A phenylalanine on a strand, next to a helix bearing leucines and a valine, marks this site on bacterial guanylate kinase, the enzyme that phosphorylates GMP. The structures and outcomes that follow are computed predictions, plausible but untested by experiment.

The target sequence is: MGKIITLSGPSGVGKTTLFYLIETKLKQEKIKLIPRYTNRPIRKGEQEGFEYHFVTHDGLLQKVLENDFIHFEKWGDYYSAIEKNILDETIKSDYDGIVLASIFGTNRLQATYHDKIVPIYMWSGRYQSLHNRECLSPFCEEIIELKSRIRKKLVDDGFSEFEKETLANEEFLEKRMIDNYLDIAAVYGKLMSGDKYYILENLHKKESDTANNFLEYINELRKR

The starting binder, a 64-residue minibinder, is: MSEEFKELLESLSPENAELLESATPEDQAEIVAAWKKFVEVFGKGGPDTEEMLMHIAKYLERKR

The predicted pose of the binder on its target:
Amino acid sequence: MGKIITLSGPSGVGKTTLFYLIETKLKQEKIKLIPRYTNRPIRKGEQEGFEYHFVTHDGLLQKVLENDFIHFEKWGDYYSAIEKNILDETIKSDYDGIVLASIFGTNRLQATYHDKIVPIYMWSGRYQSLHNRECLSPFCEEIIELKSRIRKKLVDDGFSEFEKETLANEEFLEKRMIDNYLDIAAVYGKLMSGDKYYILENLHKKESDTANNFLEYINELRKR
Amino acid sequence: MSEEFKELLESLSPENAELLESATPEDQAEIVAAWKKFVEVFGKGGPDTEEMLMHIAKYLERKR
Repeated sequence: MGKIITLSGPSGVGKTTLFYLIETKLKQEKIKLIPRYTNRPIRKGEQEGFEYHFVTHDGLLQKVLENDFIHFEKWGDYYSAIEKNILDETIKSDYDGIVLASIFGTNRLQATYHDKIVPIYMWSGRYQSLHNRECLSPFCEEIIELKSRIRKKLVDDGFSEFEKETLANEEFLEKRMIDNYLDIAAVYGKLMSGDKYYILENLHKKESDTANNFLEYINELRKR
Repeated sequence: MSEEFKELLESLSPENAELLESATPEDQAEIVAAWKKFVEVFGKGGPDTEEMLMHIAKYLERKR
């Protein structure tokens, strides 16, 4: 009780889908989602206060000046940040909190909150592919799957092959995949050092199994 | 100008250092406070630290 679960994983792995699948069970399981702050514009279909608190550029800077954030991350032209007070409040509560964070964000939270931080890494394939470095190849199935999911999201967000330069979309994809490789290298380093990351597999078309496994793991942690 | 602000200026490109140096003493103090937090996150003198500091400086200027 009063743990902060950091959910990490590469772009395209399915973190948002997981949140929607577990949404109806959060209250009964005494779990809350901890929104990050971002100055990225809200997208079609997003809900304020679910994954994010959407603030203006100046609103974000005001909170920086007020020293409200424990951690910041830059993603493209935008920032995301984790508010310290909500973590402190959650740790004191009878709820567990889930916050999206990178491996680096998890490290920073662990430096302050130690064993109150529970790191979970979401992966698009079997955990063995992380351990044997196959995941670093652009031809591995897990990487190809991530690229396919990101391309689909670009189309769903209103970018289409018929309306925009294919090269511009591929440049966006390439930049996103560079961040993904750095993220994968970081978690690989954690696994090789013996750090206790739970690897949550999100195999193609197995999203419901992923959601069930996620909740089961949290319940197993609570028995300890 | 504080010694901490002088140290911060040494970590920036000459162009950005000149811009920050023109800030009021009150704004310089707020910029130093933000810098210390960014050093914890991004490291001293990193490009993300410099970028965010310039955003802060522009924000403070707009608020005058």

That phenylalanine is the target's F72, and the binder's third helix meets it with K37, F38, V41 and F42. The fourth helix lays M52, H55, I56, Y59 and L60 along a patch that includes target L61, V64, L65 and Y79. Binder D48 and E51 form salt bridges with target K74, and binder R62 forms one with target D58. Each candidate edits the running best, initially this design, and is compared with it.

Candidate 1 changes V to K at position 41 and M to F at position 52, and ranks far worse. The original side chains rest on target F72 and on target L61 and Y79, respectively. The model finds no reliable placement for the variant, so the edits cannot be told apart.

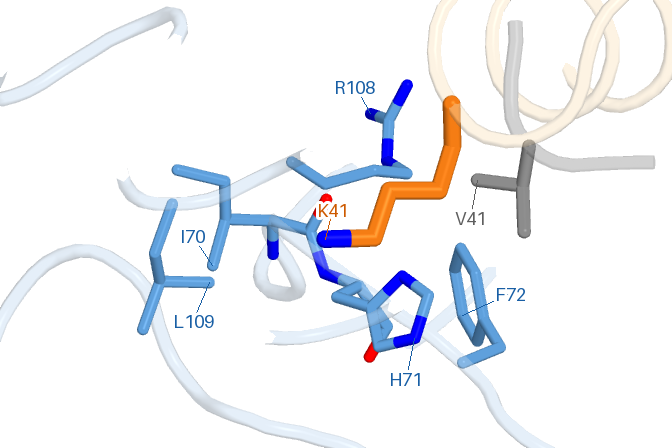
V to K at position 41, overlaid on the earlier pose near target F72 and R108, with the old side chain gray, the new one orange and target residues blue. Dashes in these pictures mark polar contacts in a single prediction; the text follows the consensus of the predictions, so the two can differ.

Candidate 2 changes K to R at position 37, D to K at position 48 and R to K at position 62. It ranks worse, and its pose is uncertain. Two edits conserve charge, but the reversal at 48 could turn attraction to target K74 into repulsion.

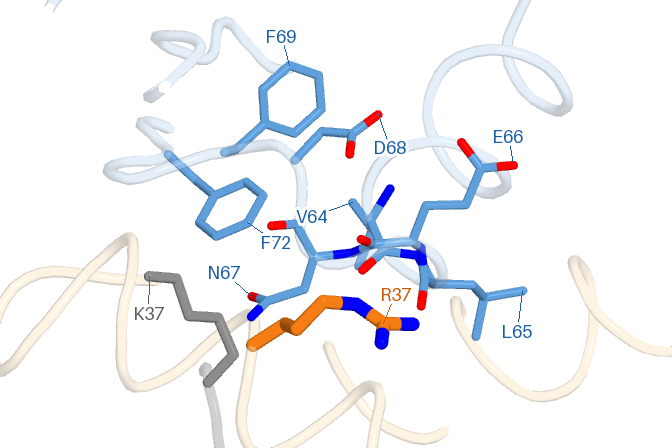
K to R at position 37, overlaid on the earlier pose near target N67, F69 and F72.

Candidate 3, with D to Y at position 48 and Y to H at position 59, is predicted to be strongly deleterious. No dependable pose emerges. The edits remove the acid facing target K74 and shrink the ring covering target L61 and L65, and either could matter.

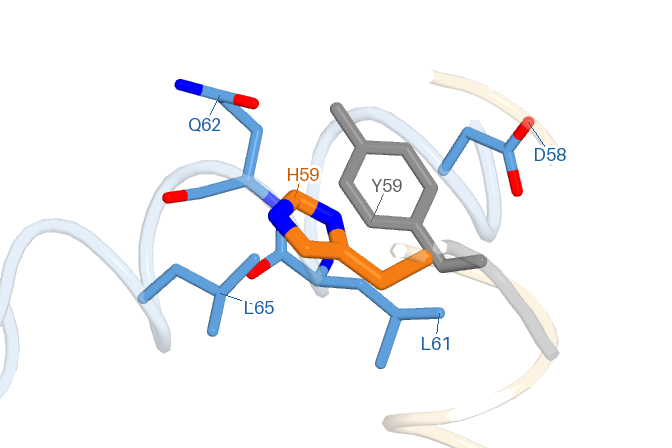
Y to H at position 59, overlaid on the earlier pose near target L61 and L65.

Candidate 4 changes K to M at position 37 and Y to K at position 59, and ranks far worse, with no settled pose. Methionine cannot reproduce the lysine's hydrogen bond to the backbone of target F69, and a charged chain probably covers the target's leucines poorly.

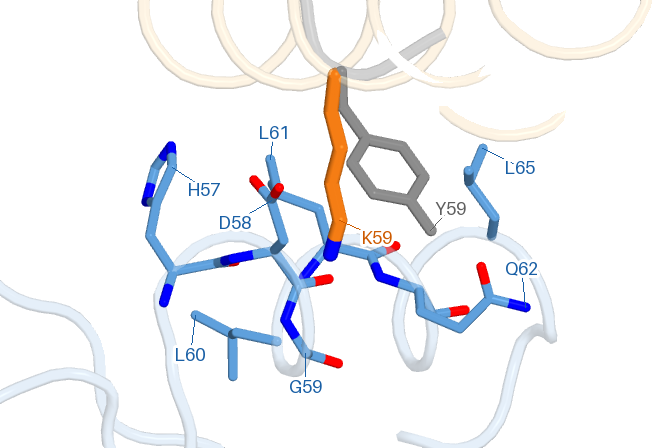
Y to K at position 59, overlaid on the earlier pose near target D58, L61 and L65.

Candidate 5 changes V to K at position 41 and H to D at position 55, and the modelled interaction gets much stronger. Where valine touched target F72, lysine reaches target I70 and hydrogen bonds to target N67 and the F69 backbone, the latter taken over from binder K37. The aspartate keeps histidine's contacts with target H57 and L61 and adds a hydrogen bond to target Y79. These polar gains may outweigh the loss of binder D48's salt bridge. K41 also appears in candidate 1, so its partner edit evidently matters. Both edits enter the running best.

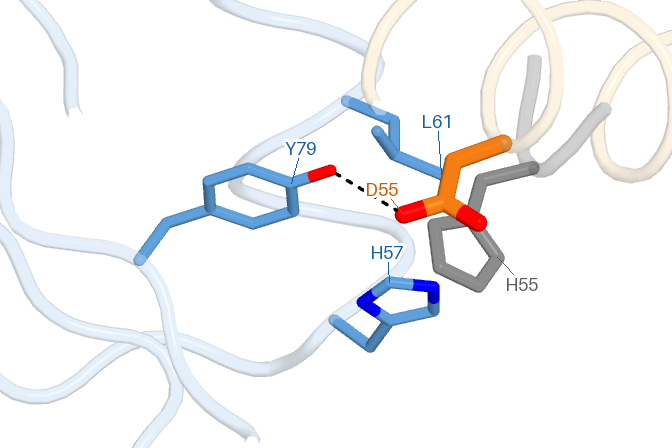
H to D at position 55, with target H57, L61 and Y79.

Candidate 6 changes A to K at position 29 and M to F at position 52. It ranks far worse and cannot be placed reliably. Binder A29, in the third helix, has no steady target contact, whereas M52 now lies among target V64, F72 and Y79. A rigid ring may fit there less well than flexible methionine.

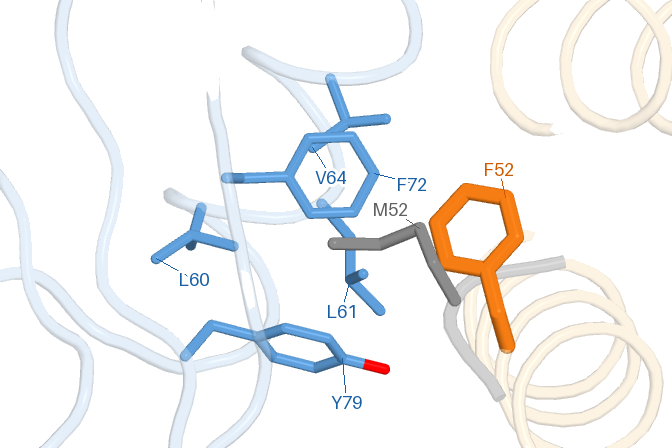
M to F at position 52, with target V64, F72 and Y79.

Candidate 7 changes F to L at position 38, F to Y at position 42 and I to L at position 56, and the modelled interaction gets much weaker. L38 keeps target F72 but loses V64. Y42 gains hydrogen bonds to target F69 and R108, and L56 adds target L61 to its L65 contact. Extra contacts do not ensure a better design, and the lost packing at 38 is only one possible cause.

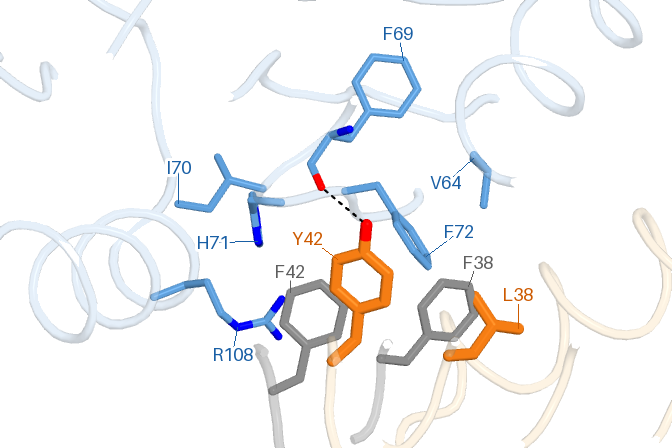
F to Y at position 42 and F to L at position 38, with target V64, F72 and R108.

Candidate 8, with K to V at position 37 and I to G at position 56, ranks far worse. Its pose is unresolved. Valine may be too short to reach target N67, while glycine removes the side chain lying on target L65 and tends to destabilize helices.

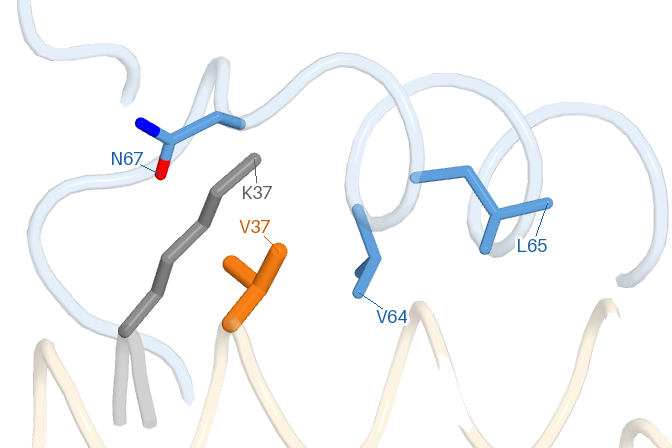
K to V at position 37, with target V64, L65 and N67.

Candidate 9 changes K to L at position 41, I to L at position 56 and Y to F at position 59, and is predicted to be strongly deleterious. The binder shifts. L41 lies on target H71 and F72 without lysine's hydrogen bonds to N67 and F69, and L56 again adds target L61. F59 keeps its neighbours but loses the hydrogen bond to target Q62. Greasier side chains seem a poor trade for these polar links.

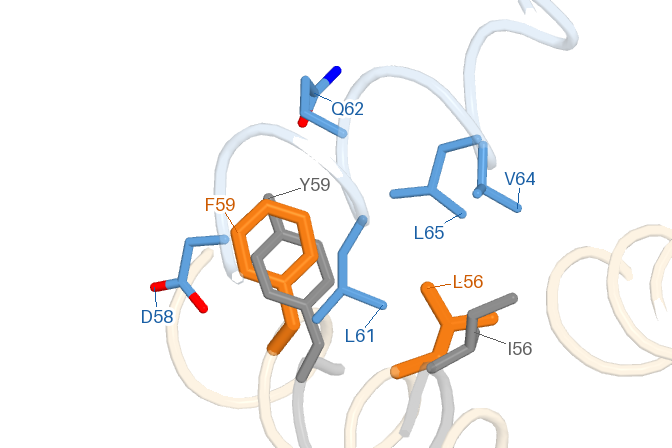
Y to F at position 59 and I to L at position 56, with target L61, Q62 and L65.

Candidate 10 changes K to R at position 37, G to H at position 46 and R to K at position 62, and is predicted to be beneficial. Arginine keeps the contact with target N67 and adds hydrogen bonds to the backbone of target V64 and L65, as suits a group with several donors. Position 46, in the loop between the two helices, previously had no steady contact. Its histidine hydrogen bonds to the target's F72 backbone and lies against F72, E73 and F104. K62 preserves the salt bridge to target D58. No edit can be credited alone, and all three join the running best.

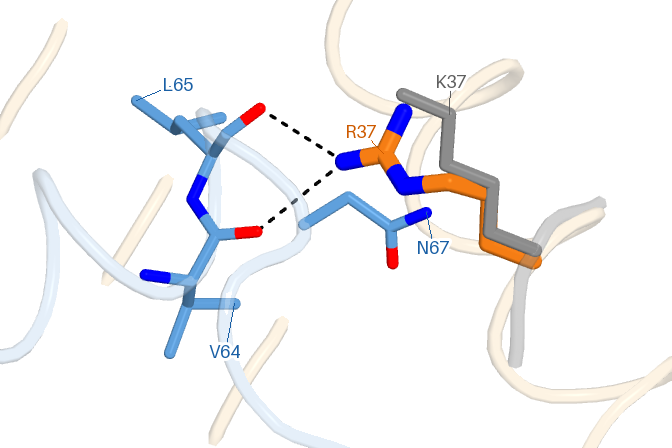
K to R at position 37, with target V64, L65 and N67.

Candidate 11 changes F to V at position 42 and K to R at position 62, and ranks far worse. Valine keeps only target R108, giving up H71 and F72, and binder H46 loses its hold on target F72 too. Since the salt bridge at 62 survives, the missing ring is the likelier cause.

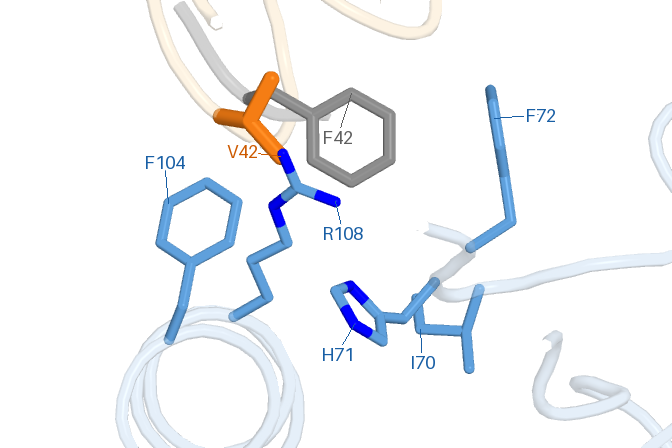
F to V at position 42, with target H71, F72 and R108.

Candidate 12 changes R to K at position 37, K to P at position 44 and I to F at position 56. It ranks far worse, with no trustworthy pose. Arginine's backbone hydrogen bonds are at risk, proline constrains a loop position without steady target contact, and phenylalanine adds bulk beside target L65.

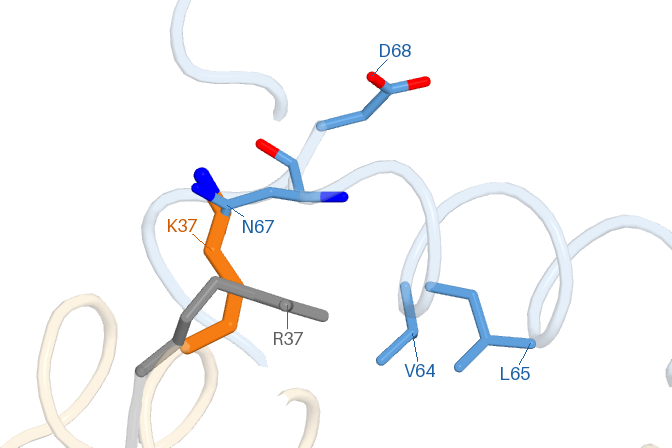
R to K at position 37, overlaid on the earlier pose near target V64, L65 and N67.

In candidate 13, I to F at position 56 and K to R at position 62 make the modelled interaction much weaker. The binder adopts a different pose, with F56 leaving target L65 for Y181, L182 and A185, and R62 leaving target D58 for Y188. The ring may fit the original site poorly.

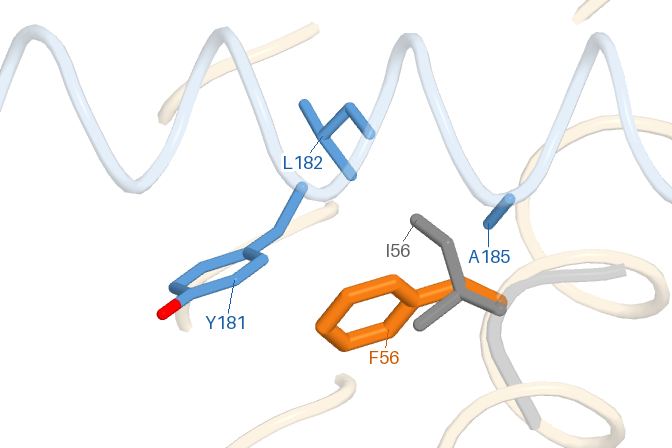
I to F at position 56, with the old binder overlaid on the new pose near target Y181, L182 and A185.

Candidate 14 changes R to K at position 37, M to F at position 52 and I to F at position 56, and ranks worse. Both rings are accommodated: F52 contacts target L61, V64, L65 and F72, and F56 stays on L65. However, K37 lacks arginine's backbone hydrogen bonds, and binder K41 trades its hydrogen bonds for one to the target's N67 backbone. Added bulk may disturb this polar network.

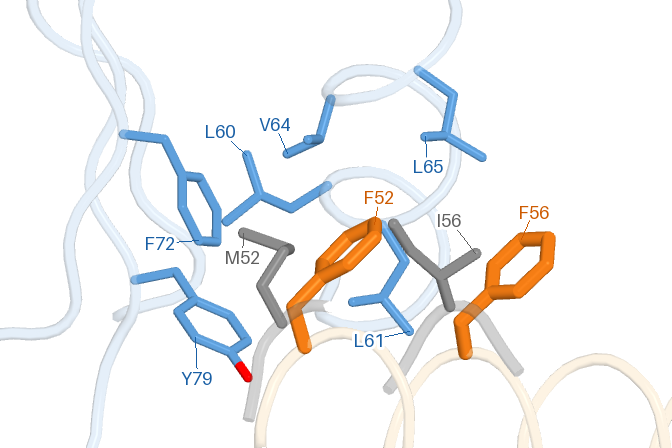
M to F at position 52 and I to F at position 56, with target L61, V64, L65 and F72.

Candidate 15 changes M to F at position 52, I to F at position 56 and K to R at position 62, and ranks far worse. No reliable pose is found, although binder R37 is retained. Crowding near target V64 and L65 is plausible, but the contacts cannot explain why this fares worse than candidate 14.

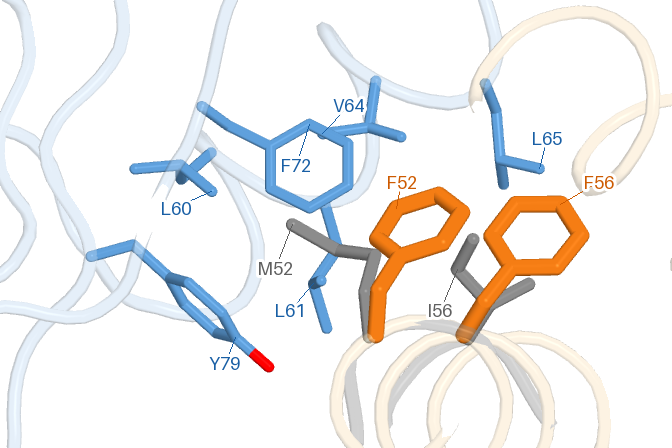
M to F at position 52 and I to F at position 56, overlaid on the earlier pose near target V64, L65 and F72.

Candidate 16, with R to K at position 37 and K to L at position 41, is predicted to be strongly deleterious. K37 bonds to the target's F69 backbone instead of V64 and L65, and L41 merely touches target R108. Binder F42 and H46 lose contacts as well, suggesting that the two basic residues help position their neighbours.

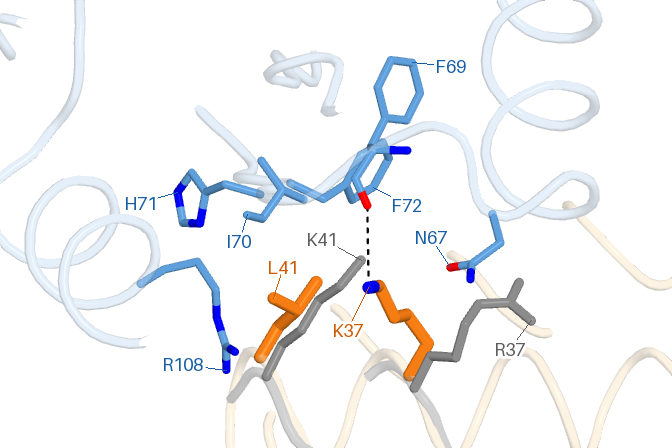
K to L at position 41 and R to K at position 37, with the old binder overlaid on the new pose near target N67, F69 and R108.

Candidate 17 changes F to Y at position 38 and E to Q at position 51, and ranks far worse, without a credible pose. Tyrosine brings a hydroxyl toward nonpolar target V64 and F72, while glutamine removes the charge paired with target K74.

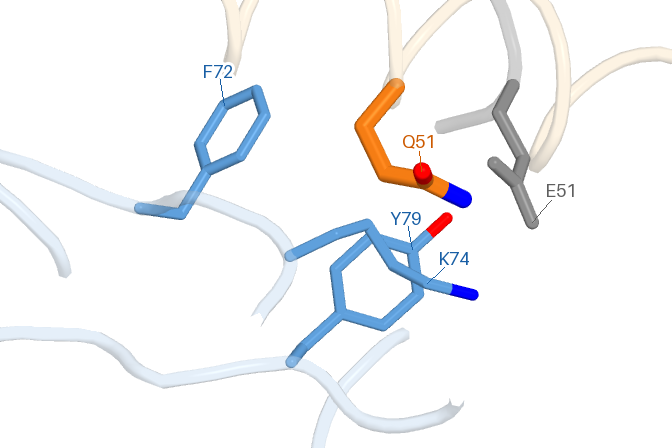
E to Q at position 51, overlaid on the earlier pose near target K74 and Y79.

Candidate 18 changes F to Y at position 38 and K to R at position 63. It ranks far worse, and its placement is uncertain. Binder K63, in the fourth helix, only grazes target Q62, so suspicion falls on the hydroxyl at 38, shared with candidate 17.

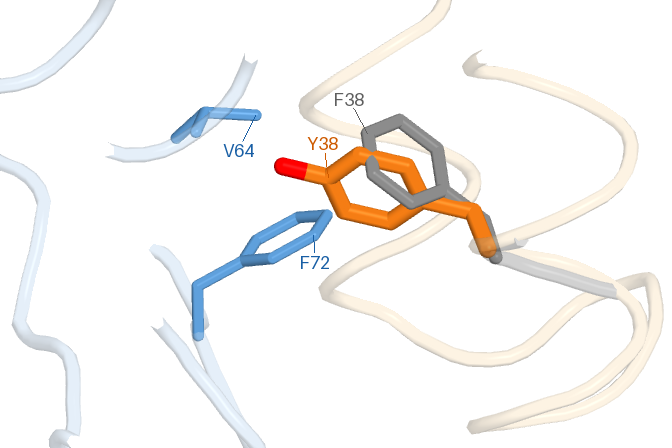
F to Y at position 38, overlaid on the earlier pose near target V64 and F72.

The best design overall is candidate 10, which ranks far better than the start and has a confidently predicted interface. It carries R37, K41, H46, D55 and K62: MSEEFKELLESLSPENAELLESATPEDQAEIVAAWKRFVEKFGKGHPDTEEMLMDIAKYLEKKR

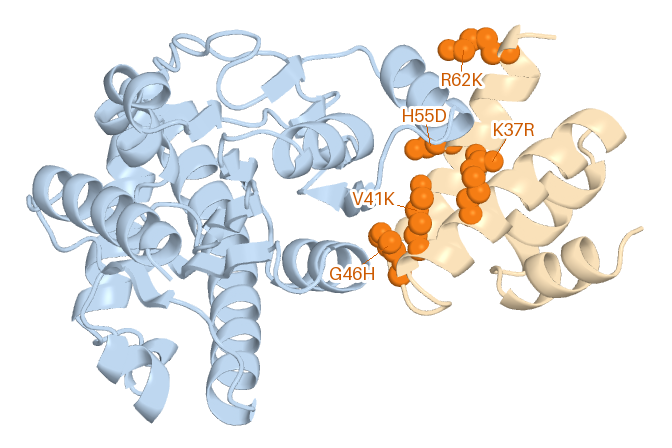
The final complex, with the target pale blue, the binder pale orange and side chains that differ from the start as orange spheres.

The predictions favor a closely fitted nonpolar core: binder phenylalanines at 38 and 42 and methionine at 52 around target F72, with isoleucine at 56 and tyrosine at 59 on target L65. Around it they favor hydrogen bonding, from binder R37 and K41 to the target's V64 to F69 stretch, H46 to the target's F72 backbone, and D55 to target Y79. An acid at 51 and a base at 62 complement target K74 and D58.

Although edits are never tested singly, the predictions argue against aromatic rings at binder positions 52 and 56, smaller side chains at 38 and 42, a hydroxyl at 38, leucine at 41, and replacing the tyrosine at 59.